# Substitutions at the interface of a nanobody and a DUF302 protein

The starting design is a 118-residue nanobody (VHH) modelled against a DUF302 domain-containing protein from Actinomycetota. All structures and outcomes here are computed, and none is confirmed by experiment.

Target sequence: MEFTIAADLPIPYDEAVTRTRAGLADAGFGVLTEIDIKATLKKKLDVDVAPKIILGACQPSFAHAALQADPRIAVIMPCNVVVSANGEAGSRIEILDPGTMEKFTGAAELGPIAADARARLTDMLDSLVTGAGA

Starting nanobody: QVKLEESGGGLVQAGGSLRLSCAASGSTSRIDYMGWFRQAPGKEREFVADIRTSRGKPYYADSVKGRFTIYRDNYKNTVYLQMNSLKPEDTAVYYCNADNLEDWRPYWGQGTQVTVSS

Co-folded model of the target and the binder:
């Protein structure tokens, strides 16, 4: 848990995914990659699992500044945003903590970029919790 | 295809105020965010503030919260940065930027110098 920020929502998975996409856009993050884990495991392994999706999201200007500071952050970019079903009525959102960029690289100049991204994603998660009427 | 024109930079004494402007022209319907970064000599470019072009809350770097305000003119594709309580540490070239989240395309202006003397 030390490398993620997270929230639980009392809304179904499909709605949570829709709201998460809108929240990311409102926070300035574009979704670059998607992996539907349930669909993928069913297709490739014939295994049934609860719904889960990985959204690879980045803020373009933050990503550009971060890559200029240390190109090695490409190994952990885009930031993965995972939405999982939690029963039929609930969902969980987990996001890679942007603070890992500085921790993994040791590049101090990534600290302010990571803090700005983290604050924005934390604010998004708080807004999603409030909007879900929990 | 997006052109950003900054204005409003200059020399100001500590404690003073400046207002920066950035006007976007060209393919502006593809811009999702407009904002500001700054770069002091010998330092990396750092985020200052941005705001969604349609509707949304502004975002600020911690170093400028409470002192700087970003806002937009809905009619002119223009974003403003009101900078109050300026400190010598705010001395930098301020760059307007605009992001297109769908095409993953950031745009940058040429920069405007802000110098805060003690």

Numbering runs sequentially along each chain and follows no antibody scheme. The binder's CDR3 gathers around target P60, with binder N97 and D99 hydrogen bonding to the neighboring target S61. In CDR1, Y33 lies against target G28. In CDR2, D50, R52 and K57 form salt bridges with target R120, D26 and D123, respectively. Framework residues F37, F47 and W108 add packing around target S61 and F62.

Each mutant is built from and compared with the parent, meaning the best design so far. All substitutions are in the binder.

## CDR3 and CDR2 against target P60 and the R120 helix

D99M, in CDR3, gives a large predicted loss. The parent's aspartate hydrogen bonds to target Q59 and S61 while resting on P60, whereas the mutant cannot be placed reliably on the target. Methionine is longer and a poor hydrogen-bond partner, so the site may need a compact polar group.

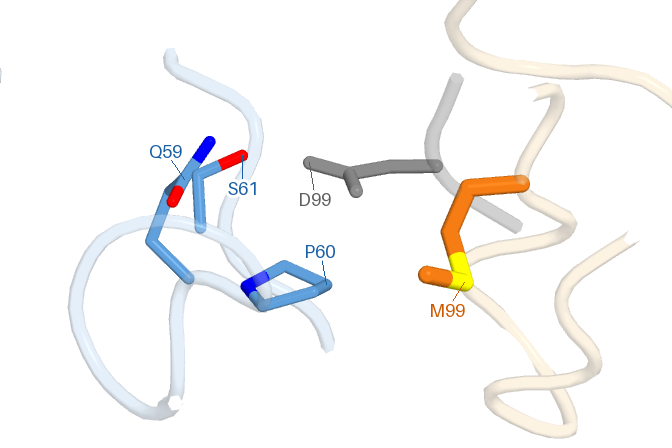
Close-up of D99M with target Q59, P60 and S61, showing the old side chain in gray, the new one in orange and target residues in blue. In every panel, a dashed line is a polar contact in that particular model; the text follows the consensus of the predictions, so the two can differ.

K57Y and Y59D, made together in CDR2, are strongly disfavored by the calculation. In the parent, K57 pairs with target D123, and Y59 lies against target A27 and R120. The mutant has no dependable pose. Removing a charge pair and removing an aromatic surface could each be costly, but their effects cannot be separated.

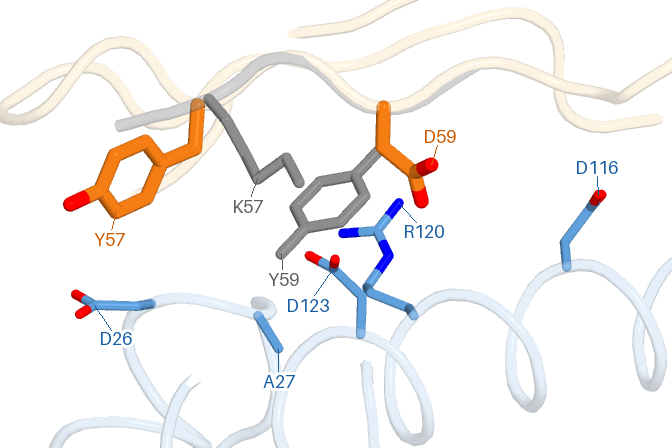
K57Y and Y59D, with the mutant laid onto the parent's pose, beside target D26, A27, D116, R120 and D123.

With L101F and P106G in CDR3, the modelled interface deteriorates sharply. The parent's L101 fits against target A25, G28 and P60, and its P106 also touches target P60. The mutant's placement is uncertain. A rigid ring may crowd the leucine's site, or glycine may loosen a loop that proline restrains. The starting design remains the parent.

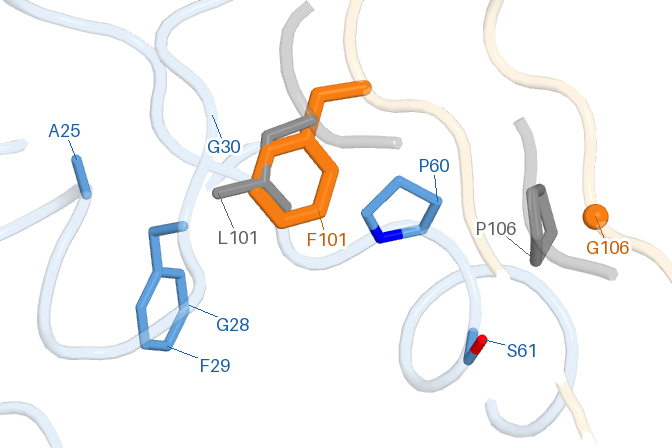
L101F and P106G with target A25, G28, F29, G30, P60 and S61.

## CDR1 and CDR2 along target A25 to G28

Y33F, in CDR1, outperforms the parent in silico. Tyrosine packs against target G28 and hydrogen bonds to the backbone of A25, D26 and G28. Phenylalanine gives up those bonds and lies on target A27 and G28. The ring appears to be the useful part, perhaps because the hydroxyl's bonds do not repay the cost of taking it out of water. Y33F is carried forward.

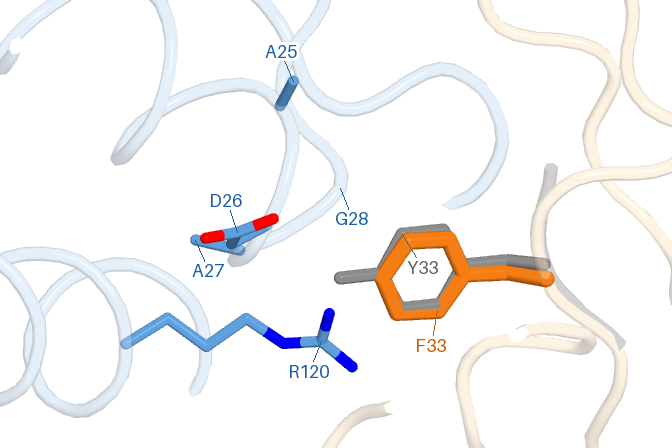
Y33F with target A25, D26, A27, G28 and R120.

R52W, in CDR2, decreases predicted affinity steeply. Arginine both touches target D26 and forms a salt bridge with it, while tryptophan keeps only the packing. The bridge from binder K57 to target D123 also disappears. New packing by binder F37 on target A65 and binder D99 on target S61 apparently cannot make up for the lost polar contacts.

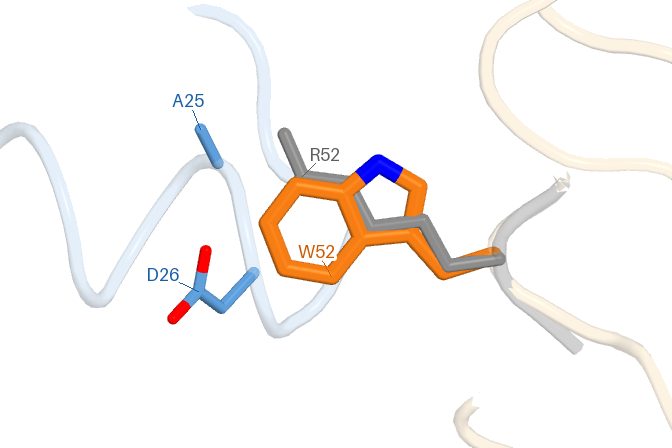
R52W beside target A25 and D26.

## Around target S61, R120 and L32

The CDR3 pair N97G and D99P underperforms by a wide margin in silico. Both parent side chains hydrogen bond to target S61, and the aspartate also bonds to target Q59. No trustworthy pose emerges for the mutant. Neither new residue has a side chain that can make these bonds, and both alter backbone flexibility, so loop shape may suffer too.

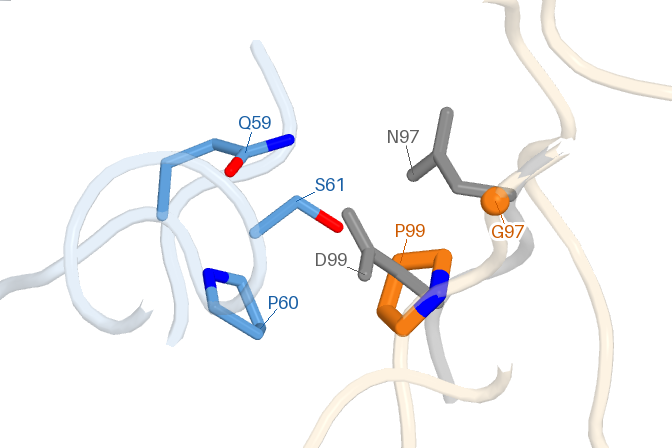
N97G and D99P, with the mutant laid onto the parent's pose, near target Q59, P60 and S61.

D50E, in CDR2, produces a large predicted loss. Aspartate forms a salt bridge with target R120, and the glutamate mutant has no reliable placement. The charge is unchanged, which suggests that the site has little room for an extra methylene.

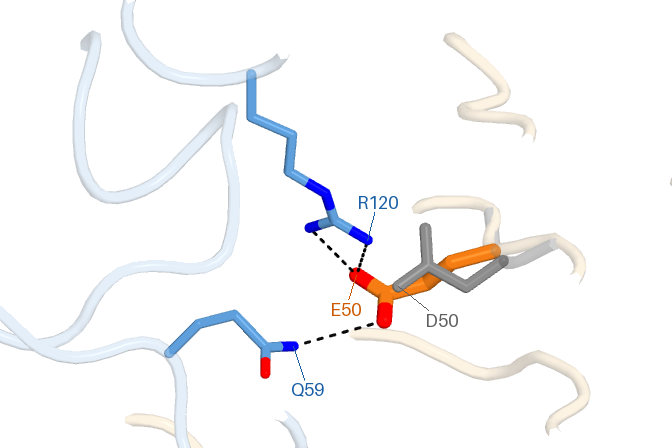
D50E with target Q59 and R120.

With D99N and W104F in CDR3, the modelled interface improves. Asparagine keeps the packing on target P60 and the hydrogen bond to S61, but drops the bond to Q59. Phenylalanine retains tryptophan's contacts with target L32, C58, P60 and A63 and adds Q59, while losing G30 and a bond to the C58 backbone. Neither the negative charge nor the indole's hydrogen bond seems essential, though the gain cannot be assigned to either substitution alone. Both join Y33F in the parent.

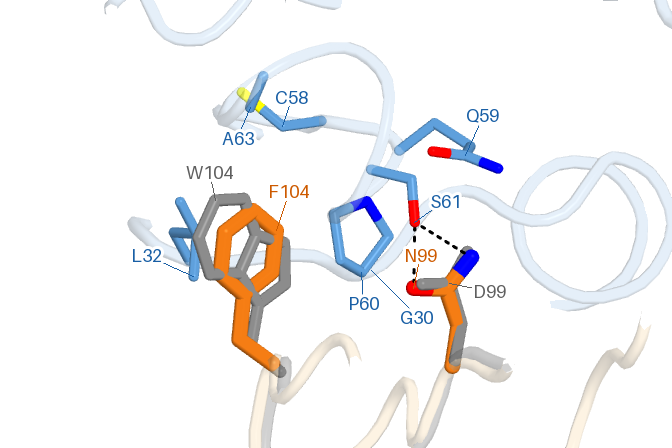
D99N and W104F with target G30, L32, C58, Q59, P60, S61 and A63.

## Target D26 and the surfaces at L32 and G28

R52Q leaves predicted affinity essentially unchanged. The salt bridge to target D26 gives way to a hydrogen bond with that residue's backbone, and binder Y59 gains a bond to the same backbone. Set beside R52W, this suggests that a flexible polar side chain can serve here without a charge. The parent keeps R52.

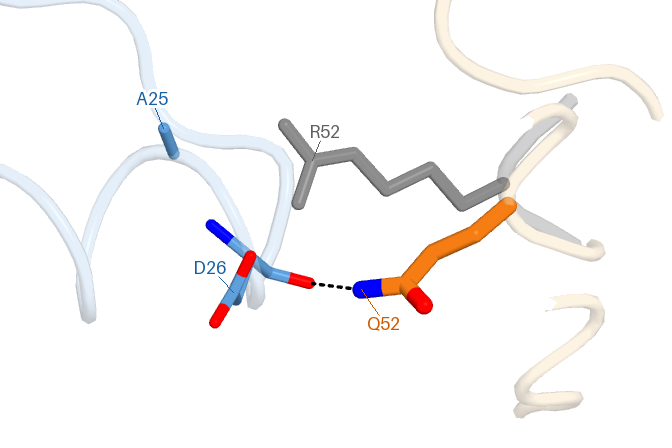
R52Q beside target A25 and D26.

F104H is disfavored by the calculation. Phenylalanine spans target L32, C58, Q59, P60 and A63, whereas histidine reaches only G30 and L32, although binder P106 picks up target H64. The smaller, more polar ring probably covers this largely nonpolar patch less well.

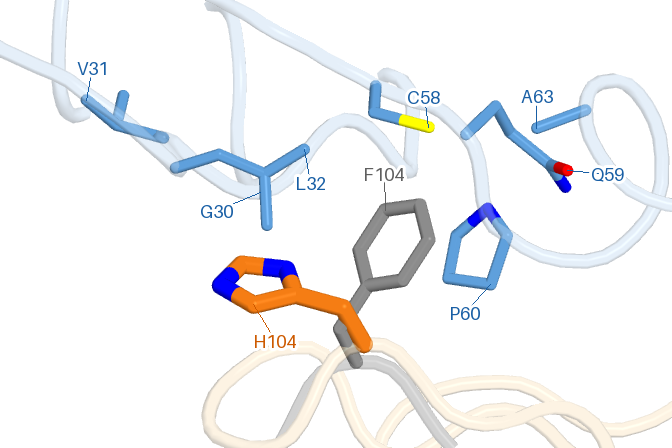
F104H with target G30, V31, L32, C58, Q59, P60 and A63.

F33N makes the modelled interface deteriorate severely. Where phenylalanine rests on target G28, asparagine only grazes G28 and Q59. Glycine leaves its backbone exposed for a flat ring to cover, and a short amide is likely a poor replacement.

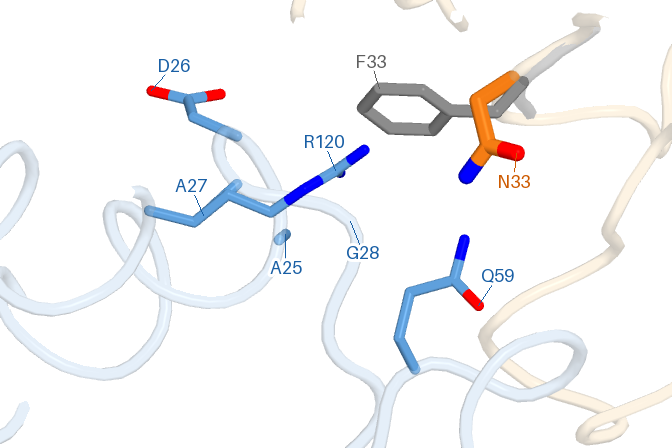
F33N with target A25, D26, A27, G28, Q59 and R120.

## The CDRs across target G28, P60 and R120

F33Y combined with N99P falls far below the parent in predicted affinity. Tyrosine extends the contact at target G28 to D26 and A27 and bonds to the D26 backbone. Proline touches target Q59 and P60 but lacks asparagine's bond to S61. Nearby, binder L101 loses target A25 and binder F104 loses target Q59, while binder P106 gains target S61 and H64. F33Y reverses an earlier gain, so proline cannot be assumed to cause the whole loss.

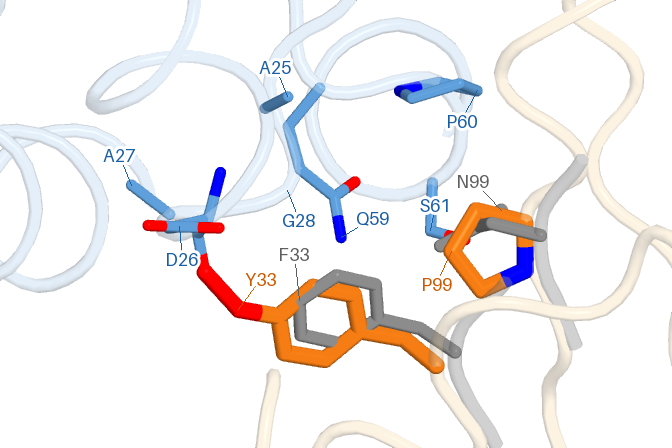
F33Y and N99P with target A25, D26, A27, G28, Q59, P60 and S61.

D50S with L101P is heavily disfavored by the calculation. Serine trades the salt bridge with target R120 for a hydrogen bond to D116. Proline merely brushes target P60, where leucine covers A25, G28, F29 and P60. The whole nanobody shifts, and its F37 moves from target S61 and F62 to P112. One or both of the original side chains probably help to hold the pose.

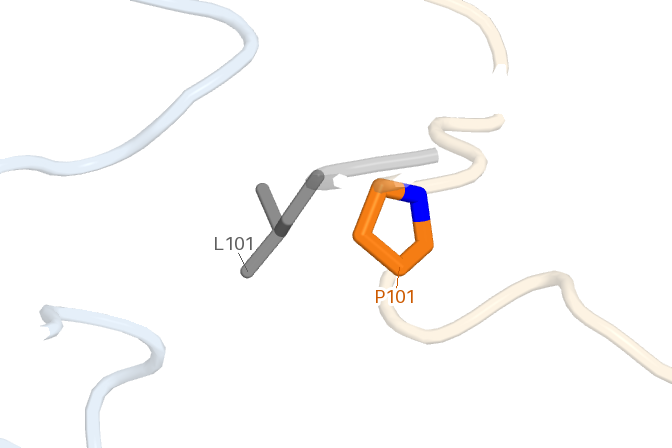
L101P, with the parent laid onto the mutant's pose and no target residue near enough to be drawn.

D50A and N99Y together bring a large predicted loss. Alanine scarcely reaches target R120 and cannot pair with its charge. Tyrosine spreads over target G28, Q59, P60 and S61 and bonds to Q59 and the G28 backbone, but asparagine's bond to S61 is gone. Despite some new contacts elsewhere, binder L101 leaves target P60, and binder F104 leaves target C58 and Q59. The missing salt bridge, crowding within CDR3, or both could be responsible.

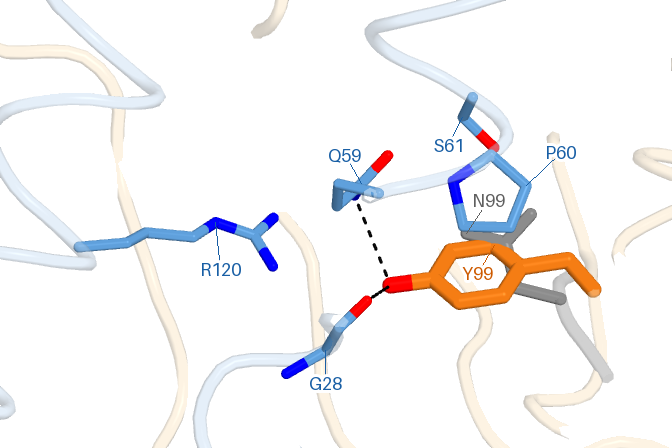
N99Y with target G28, Q59, P60, S61 and R120.

F33S underperforms the parent in silico. The ring's contact with target G28 disappears, and serine makes no consistent contact of its own, which again points to a need for aromatic packing. The contacts do not explain why serine costs less than asparagine.

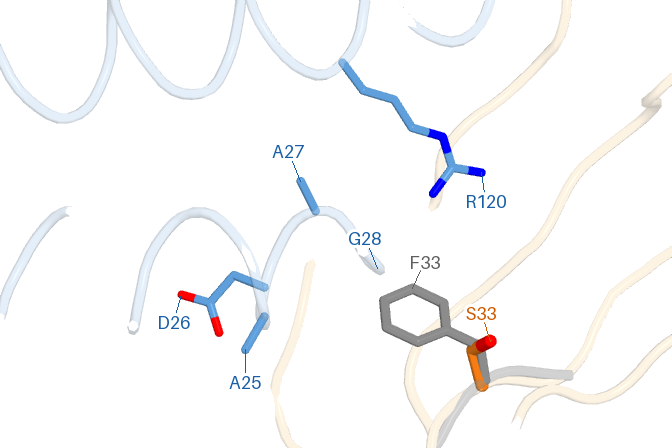
F33S with target A25, D26, A27, G28 and R120.

P106L, in CDR3, increases predicted affinity. Proline touches only target P60, while leucine reaches P60, S61 and H64. Elsewhere, binder R52 gains target A25, binder Y59 bonds to the target D26 backbone, binder F104 exchanges target Q59 for G30, and binder W108 loses target S61. The longer nonpolar side chain plausibly covers more of the helix that begins at target P60, though a freer loop backbone may also contribute. P106L is kept.

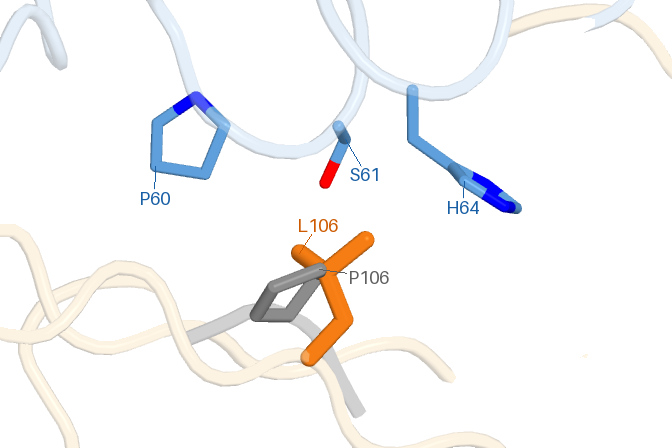
P106L with target P60, S61 and H64.

## The interface as a whole

The best design overall carries Y33F, D99N, W104F and P106L. It far outperforms the starting design in silico, and its interface is predicted with confidence.

Final nanobody: QVKLEESGGGLVQAGGSLRLSCAASGSTSRIDFMGWFRQAPGKEREFVADIRTSRGKPYYADSVKGRFTIYRDNYKNTVYLQMNSLKPEDTAVYYCNANNLEDFRLYWGQGTQVTVSS

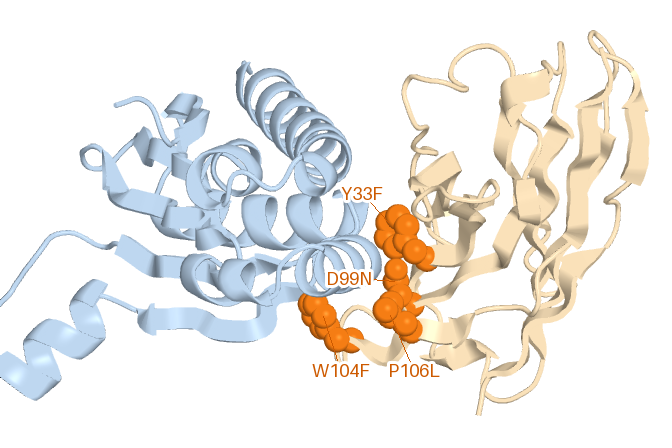
The whole final complex, with the target in pale blue, the binder in pale orange and the side chains that differ from the start as orange spheres.

The predictions favor a binder that covers the target's G28 loop and P60 region with nonpolar side chains. That means an aromatic ring at binder position 33, with phenylalanine ahead of tyrosine, along with phenylalanine at 104 over target L32 and C58 and leucine at 106 reaching toward target H64. Leucine at binder 101 spans target G28 and P60 and appears worth keeping, although it is only ever changed alongside another residue.

The favored polar contacts seem to depend on fit as well as charge. Binder position 50 does best with aspartate facing target R120, and position 99 with a short hydrogen-bonding side chain, asparagine or aspartate, facing target S61. Binder position 52 accepts arginine or glutamine against target D26. Binder N97, K57 and Y59 are also best retained, on evidence from paired substitutions alone.

The calculations argue against small polar residues at binder position 33, histidine at 104, tryptophan at 52, methionine at 99 and even the modest lengthening to glutamate at 50. Every mutant that brings glycine or proline into CDR3 also shows a large predicted loss, though each carries more than one substitution.